Our target was a DM2 domain-containing protein, possibly just one domain of it, and our binder was a nanobody of 122 residues.

The target sequence: MHAPVQPSPELGAVVGNDRLPRSEVISKVWAYIKSNDLQNPENKREILADENLKKVFGKDKVTMFEMNKYISAHVKA

The starting nanobody: QVQLVESGGGLVQPGGSLRLSCAASGFTSDIYIMGWYRQAPGKQRELVARFWYYGDTEYADSVKGRFTISGDNAKNTVYLQMNSLKPEDTAVYYCNAEVEDDDDPSSYYDYWGQGTQVTVSS

This is the structural model for those sequences.
Amino acid sequence: MHAPVQPSPELGAVVGNDRLPRSEVISKVWAYIKSNDLQNPENKREILADENLKKVFGKDKVTMFEMNKYISAHVKA
Amino acid sequence: QVQLVESGGGLVQPGGSLRLSCAASGFTSDIYIMGWYRQAPGKQRELVARFWYYGDTEYADSVKGRFTISGDNAKNTVYLQMNSLKPEDTAVYYCNAEVEDDDDPSSYYDYWGQGTQVTVSS
Repeated sequence: MHAPVQPSPELGAVVGNDRLPRSEVISKVWAYIKSNDLQNPENKREILADENLKKVFGKDKVTMFEMNKYISAHVKA
Repeated sequence: QVQLVESGGGLVQPGGSLRLSCAASGFTSDIYIMGWYRQAPGKQRELVARFWYYGDTEYADSVKGRFTISGDNAKNTVYLQMNSLKPEDTAVYYCNAEVEDDDDPSSYYDYWGQGTQVTVSS
């Protein structure tokens, strides 16, 4: 069961403001990362935050492992 | 206990196909990348394919167009469909998982399976 969640305003700049299943939120964040070429070319596990993602992560660089924790903090059931 | 179990290896003729499976069990942390590596006798272990949890795939140049990696996240299982097999594909194929480090979210652990033998010969 994948109950939809509400993105925060900050996350909404990346994934839109609709309520979505958490899996779709994560998919949309990755689509954004790839379309904006935000992976570190020397280590694709690292995300180099742009202006929008900095507001979600609170910092300029995160690993994909820690990114999901920041995304979770920006959704509300 | 944490386990990666490979299956599907065997003997096949050149031009044939095999499908490898790797099932992960006992993991309490999230698995973010699963992949296949291979090692032929006297050679270094080399990457064959990776499956990223968000759906991306990567392939070694030597297997592009012939091998396809796919995953079933509900079962923590990854598959490697190997088509148009050649004698140089003969190796032990190892499953790999990159798993979240609960104590350091900027880090990860590697886990490896026991390996499954693939032999391509007439």

The target's site took in helical residues Trp30, Lys34 and Glu66 through Lys69, strand residue Thr63, and loop residues Gln39, Asn43, Lys44, Arg45, Met64 and Phe65. Both chains were numbered sequentially, without an antibody numbering scheme.

Every structure and verdict here came from computation, and no affinity was measured. A script chose the replacements, always in the nanobody, and each design was compared with the best so far, the incumbent. We began with a nanobody that the model could not place reliably on the target.

## Design 1: Position 54

On the matter of p.Tyr54Arg, in CDR2, predicted binding suffered. A neutral aromatic ring gave way to a flexible, positively charged chain. Neither version had a trustworthy pose, so contacts could not explain the result, and the starting nanobody stayed.

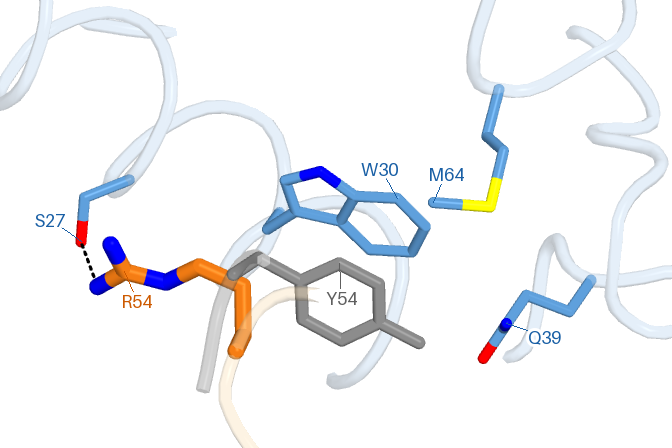
Here is p.Tyr54Arg with target Ser27, Trp30, Gln39 and Met64; close-ups show the old side chain in gray, the new in orange and target residues in blue. In every panel, a dashed line is a polar contact in that particular model; a bond that most other predictions lack is treated as absent in the text.

## Design 2: Position 108

For p.Tyr108Trp, in CDR3, the predicted binding outlook was positive. Now a credible pose appeared, with the tryptophan lying against the target's Arg45 and Phe65. Its broad indole ring plausibly suited both, since it can stack with an arginine as well as with another aromatic ring. This became the incumbent.

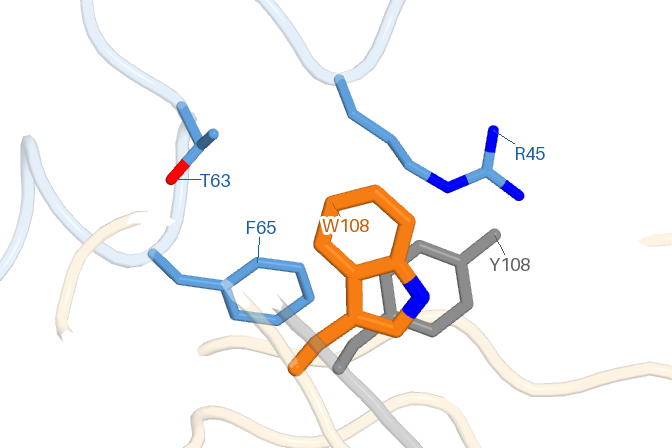
The p.Tyr108Trp replacement is shown with target Arg45, Thr63 and Phe65.

## Design 3: Position 107

We looked next at p.Ser107Gly, in CDR3, and the predicted call was little or no change in binding. Serine had only grazed target Phe65, and glycine did the same. Nearby, the binder's Pro105 lost a backbone hydrogen bond to target Thr63 and its packing against Glu66, apparently at little cost. The incumbent stood.

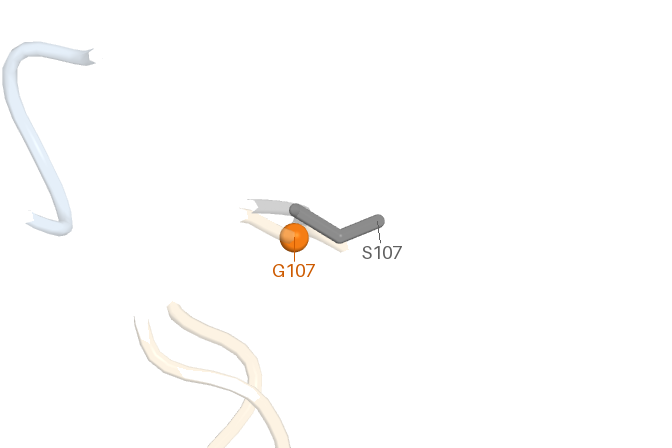
This view shows p.Ser107Gly, with no target residue near enough to draw.

## Design 4: Positions 54, 100 and 105

Per the model, p.Tyr54Asp, p.Glu100Trp and p.Pro105Gln together probably impaired recognition of the target. In the incumbent, Tyr54 had rested on target Trp30 and hydrogen-bonded to Gln39. In CDR3, Glu100 had lain against target Phe65, while Pro105 touched Glu66 and Lys69 and made backbone hydrogen bonds to Thr63 and Glu66. The variant had no dependable pose, and we could not divide the blame among its replacements. None was kept.

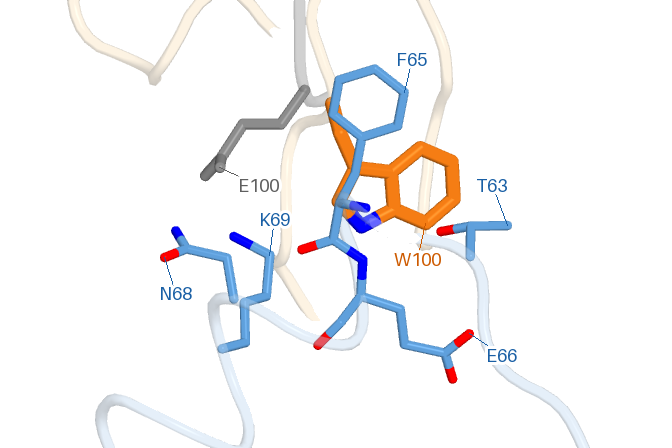
Here p.Glu100Trp, laid onto the earlier design's pose, appears with target Thr63, Phe65, Glu66, Asn68 and Lys69.

## Design 5: Position 53

With p.Tyr53Leu, in CDR2, predicted binding suffered. The tyrosine had hydrogen-bonded to target Trp30 and nestled against both Trp30 and Met64. With leucine, the pose became uncertain. Leucine is hydrophobic but has neither a flat ring nor a hydroxyl, and either loss might have mattered. Tyr53 stayed.

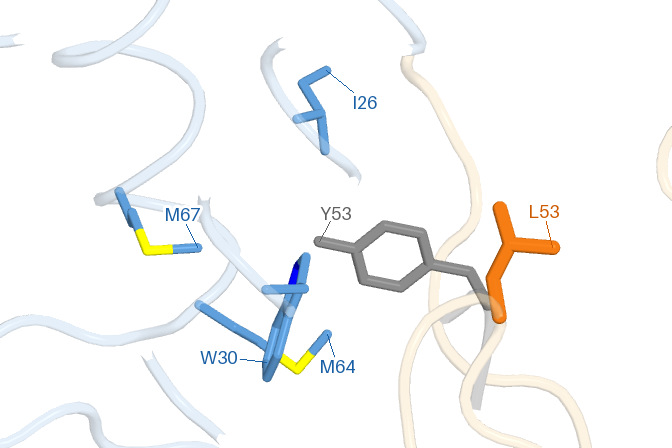
The p.Tyr53Leu replacement is shown with target Ile26, Trp30, Met64 and Met67.

## Design 6: Position 54

For p.Tyr54Trp, the modelled binding outlook was negative. Tyrosine's contact with target Trp30 and its hydrogen bond to Gln39 gave way to an unreliable pose. Tryptophan is aromatic and can donate a hydrogen bond, but it is bulkier and holds its donor elsewhere, so it may not have satisfied both partners. The incumbent remained.

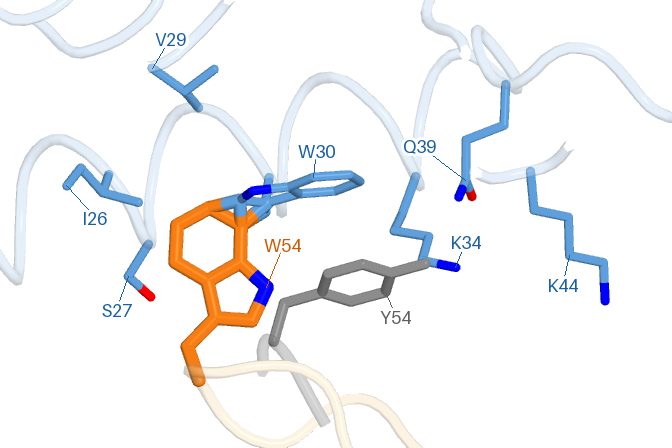
Here is p.Tyr54Trp among target residues including Trp30, Lys34, Gln39 and Lys44.

## Design 7: Position 54

Then came p.Tyr54Lys, and the predicted call was a large reduction in binding. Again the model could no longer settle the nanobody on the target. Lysine offered no ring for target Trp30, and its positive charge was probably unwelcome at a site carrying Lys34 and Lys44. We kept the tyrosine.

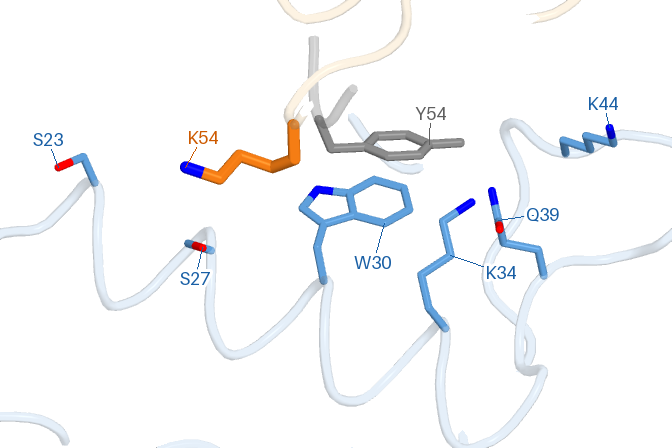
This view shows p.Tyr54Lys with target residues including Trp30, Lys34, Gln39 and Lys44.

## Design 8: Positions 52, 100 and 105

According to the model, p.Trp52Phe, p.Glu100Pro and p.Pro105Ala together probably enhanced recognition. In CDR2, the smaller Phe52 kept tryptophan's contacts with target Lys44 and Met64 but gave up Arg45. Pro100 lay against Phe65, as glutamate had. Ala105 kept its packing and backbone hydrogen bond with target Glu66, while letting go of Thr63 and Lys69.

There was also a handover in CDR1. The binder's Ile31 left target Met64, Phe65 and Asn68, and Tyr32 took over, touching the first two and hydrogen-bonding to the third. That rearrangement may have helped, as may an uncharged, rigid proline beside Phe65, but no replacement was tested alone. All three entered the new incumbent.

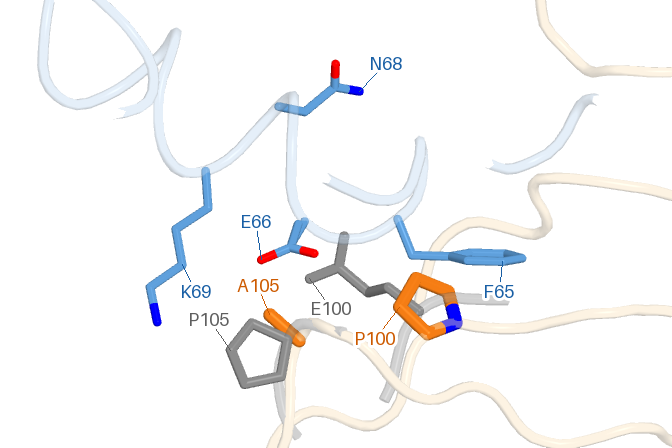
The p.Pro105Ala and p.Glu100Pro replacements are shown with target Phe65, Glu66, Asn68 and Lys69.

## Design 9: Position 56

As for p.Asp56Tyr, in CDR2, predicted binding suffered badly. The aspartate had formed salt bridges with target Lys34 and Lys44, and with tyrosine no convincing pose remained. A neutral ring cannot balance two positive charges, which was the likely trouble. Asp56 stayed.

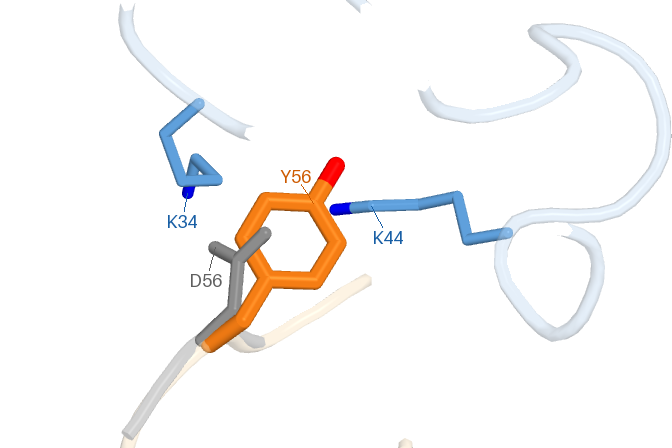
Here p.Asp56Tyr, laid onto the earlier design's pose, appears with target Lys34 and Lys44.

## Design 10: Position 54

For p.Tyr54Leu, the predicted binding outlook was strongly negative. In this incumbent, Tyr54 touched target Met64 as well as Trp30, and still hydrogen-bonded to Gln39. Leucine left the pose in doubt, suggesting that hydrophobic bulk alone could not do this job. It was discarded.

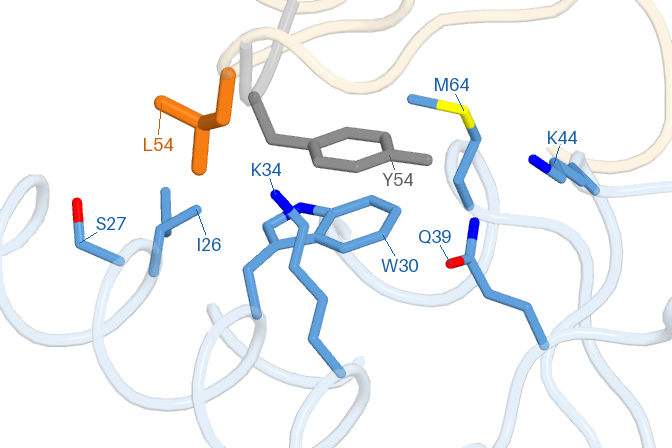
The p.Tyr54Leu replacement is shown with target residues including Trp30, Gln39 and Met64.

## Design 11: Position 54

We then looked at p.Tyr54Phe, and the predicted call was sharply reduced binding. Phenylalanine kept the ring that had met target Trp30 and Met64, yet the model lost its confidence in the pose. Only the hydroxyl had gone, which pointed to the hydrogen bond with Gln39 as an important part of tyrosine's contribution. The incumbent held.

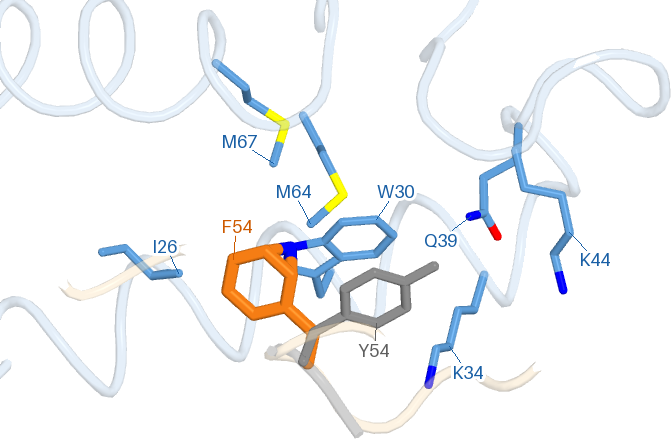
Here is p.Tyr54Phe among target residues including Trp30, Gln39, Met64 and Met67.

## Design 12: Position 109

Per the model, p.Tyr109Arg, in CDR3, probably enhanced recognition. Neither residue made lasting contact with the target. Elsewhere, the binder's Ser106 gained a backbone hydrogen bond to target Thr63, and Tyr54 traded its contact with Met64 for one with Lys34. Any benefit was presumably indirect, perhaps through the shape of the loop. This became the incumbent.

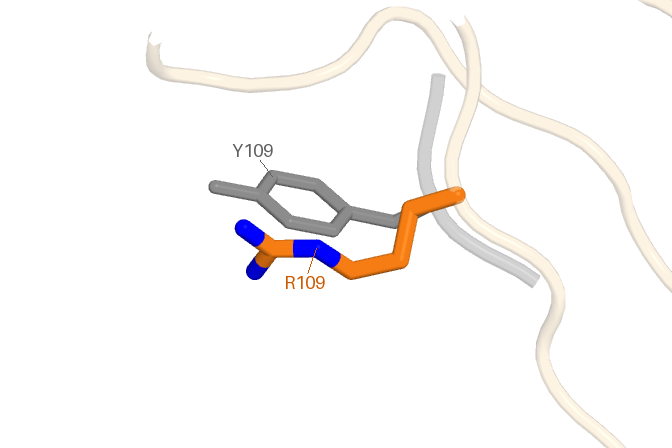
This view shows p.Tyr109Arg, with no target residue within drawing range.

## Design 13: Position 32

On the matter of p.Tyr32Phe, in CDR1, predicted binding suffered greatly. Tyrosine had sat against target Met64 and Phe65, whereas phenylalanine merely brushed Phe65. The binder's Ile31 moved onto target Phe65 and Asn68, and Ile33 onto Phe65. Meanwhile, binder Glu98 lost Phe65, and Ser106 lost its bond to Thr63.

The hydroxyl may have helped seat the ring, although the hydrogen bond to target Asn68 seen in design 8 was not evident in this incumbent. Tyr32 stayed.

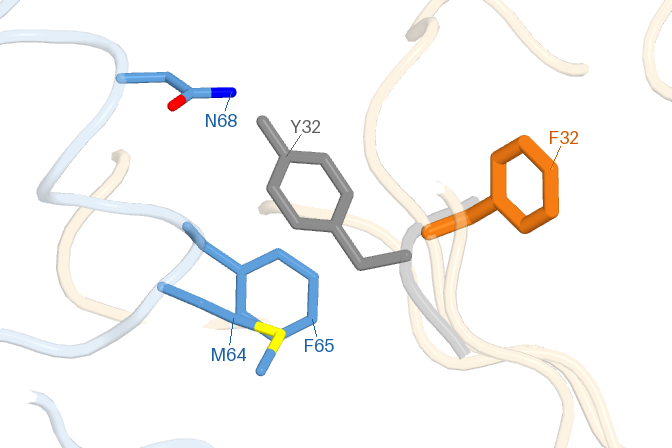
The p.Tyr32Phe replacement is shown with target Met64, Phe65 and Asn68.

## Design 14: Position 107

For p.Ser107Gln, the modelled binding outlook was very poor. Serine had lightly touched target Thr63 and Phe65, while glutamine found no stable partner. The binder's Tyr32 came off Met64 and Phe65, Glu98 also left Phe65, and Ile31 and Ile33 moved in as in design 13. Since glycine had been tolerated earlier, the longer side chain may have disturbed the loop. We kept serine.

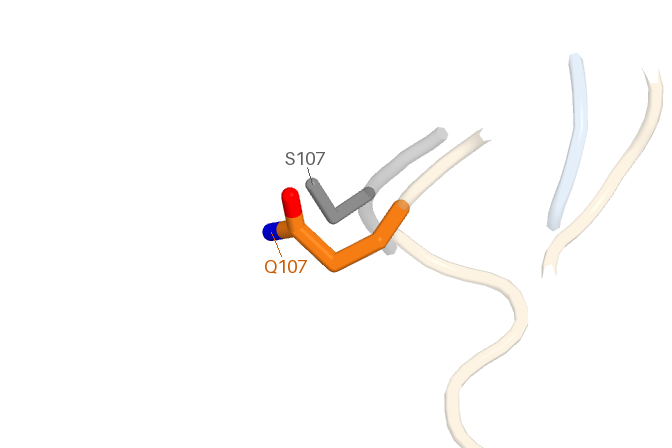
Here is p.Ser107Gln, with no target residue close enough to appear.

## Design 15: Position 110

Next we looked at p.Asp110Asn, in CDR3, and the predicted call was enhanced binding. The replacement removed a negative charge while preserving size. Neither side chain engaged the target consistently, so the contacts did not explain the gain. Asn110 joined the incumbent.

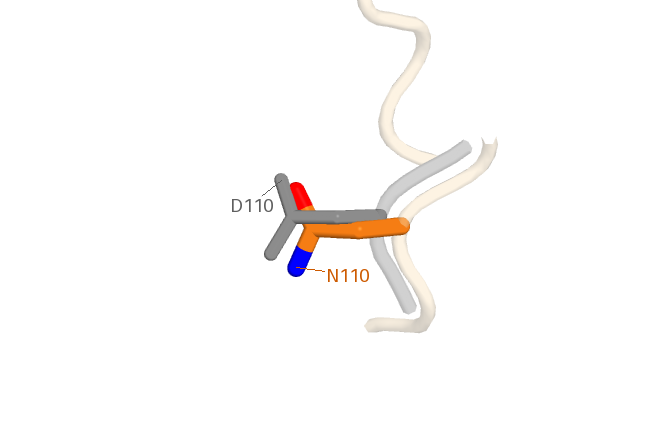
This view shows p.Asp110Asn, without any target residue near enough to include.

## Design 16: Position 50

In the model, p.Arg50Tyr, in CDR2, probably impaired recognition severely. The arginine had sat close to target Arg45, positive beside positive, and tyrosine exchanged that pairing for a hydrogen bond to the same residue. On paper this looked like a repair, and the contacts did not account for the loss. Arg50 stayed.

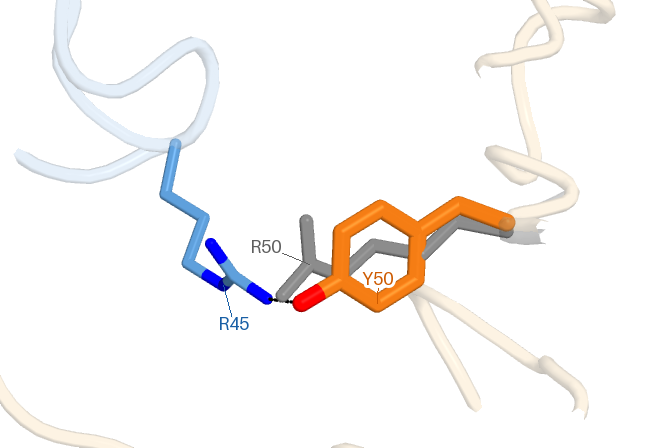
The p.Arg50Tyr replacement is shown with target Arg45.

## Design 17: Position 56

With p.Asp56Tyr, now tried on the updated incumbent, predicted binding again suffered heavily. The salt bridges to target Lys34 and Lys44 went, and so did any reliable pose. The intervening changes in CDR3 had apparently not eased the need for this negative charge, and we kept it.

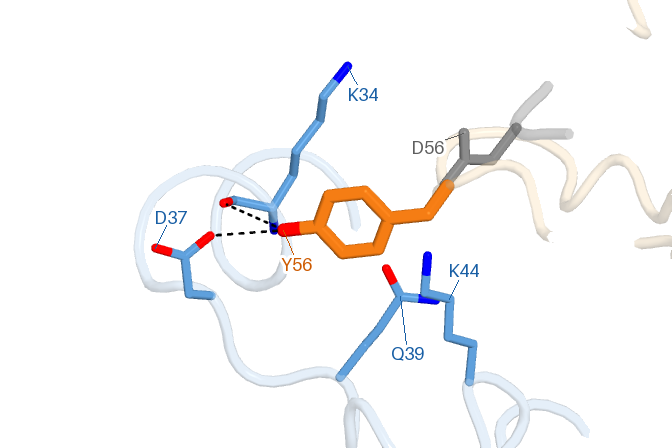
Here is p.Asp56Tyr with target Lys34, Asp37, Gln39 and Lys44.

## Design 18: Positions 99, 107 and 108

For p.Val99Phe, p.Ser107Val and p.Trp108Asp together, all in CDR3, the predicted binding outlook was strongly negative. Phe99 only skimmed target Phe65, as valine had, and Val107 lost serine's light contacts. Asp108 still touched Phe65 but lost tryptophan's contact with Arg45, forming no salt bridge despite its opposite charge.

Once more, the binder's Tyr32 yielded to Ile31 and Ile33, and Ser106 lost its bond to target Thr63. Removing the indole was a plausible cause, but so was crowding at position 107, and we could not separate the three replacements. The incumbent stood.

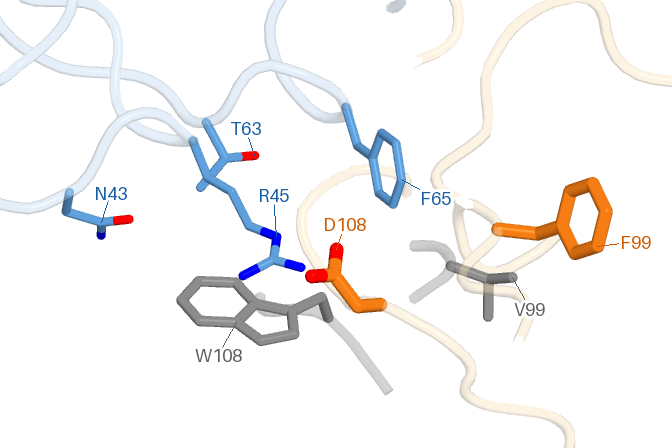
The p.Trp108Asp and p.Val99Phe replacements are shown with target Asn43, Arg45, Thr63 and Phe65.

## The final nanobody

The best overall was design 15, carrying p.Trp52Phe, p.Glu100Pro, p.Pro105Ala, p.Tyr108Trp, p.Tyr109Arg and p.Asp110Asn. Its predicted binding was far better than that of the start, though the model was only moderately sure of the interface.

Its sequence: QVQLVESGGGLVQPGGSLRLSCAASGFTSDIYIMGWYRQAPGKQRELVARFFYYGDTEYADSVKGRFTISGDNAKNTVYLQMNSLKPEDTAVYYCNAEVPDDDDASSWRNYWGQGTQVTVSS

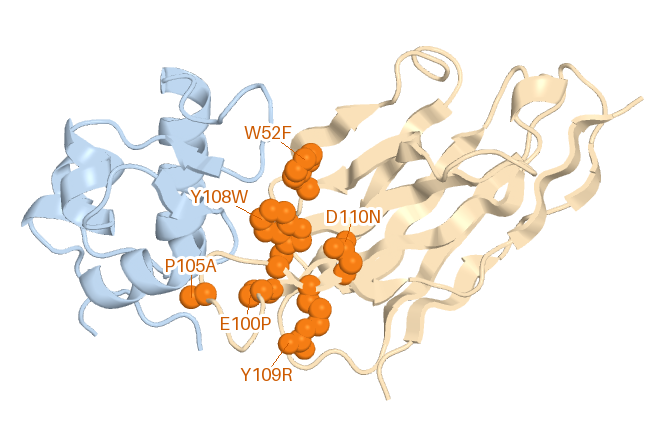
The whole final complex is shown with the target in pale blue, the binder in pale orange and the side chains that differ from the start as orange spheres.

So what did this target want? In CDR2, the predictions favored tyrosines at binder positions 53 and 54, both against target Trp30, with one hydrogen-bonding to Trp30 and the other to Gln39. They favored a negative charge at 56, pairing with target Lys34 and Lys44, while the binder's Phe52 and Glu58 also lay against Lys44.

Around target Arg45, Met64 and Phe65, the predictions favored aromatic and nonpolar cover. Binder Trp108 spanned Arg45 and Phe65, and Tyr32 covered Met64 and Phe65 while hydrogen-bonding to Asn68. Ile33, Phe52 and Pro100 filled in, and Glu98 formed a salt bridge with Arg45. At the edge, Ala105 touched target Lys69 and the backbone of Ser106 bonded to Thr63. A small residue was preferred at 107, and Arg109 and Asn110 were favored without steady contacts of their own.

The predictions argued against stripping the hydroxyl from Tyr32 or Tyr54, putting leucine at 53, placing a positive charge or a larger ring at 54, trading the charge at 56 for a neutral ring, and enlarging 107. They also argued against swapping Arg50 for tyrosine, however awkward that arginine looked beside the target's own.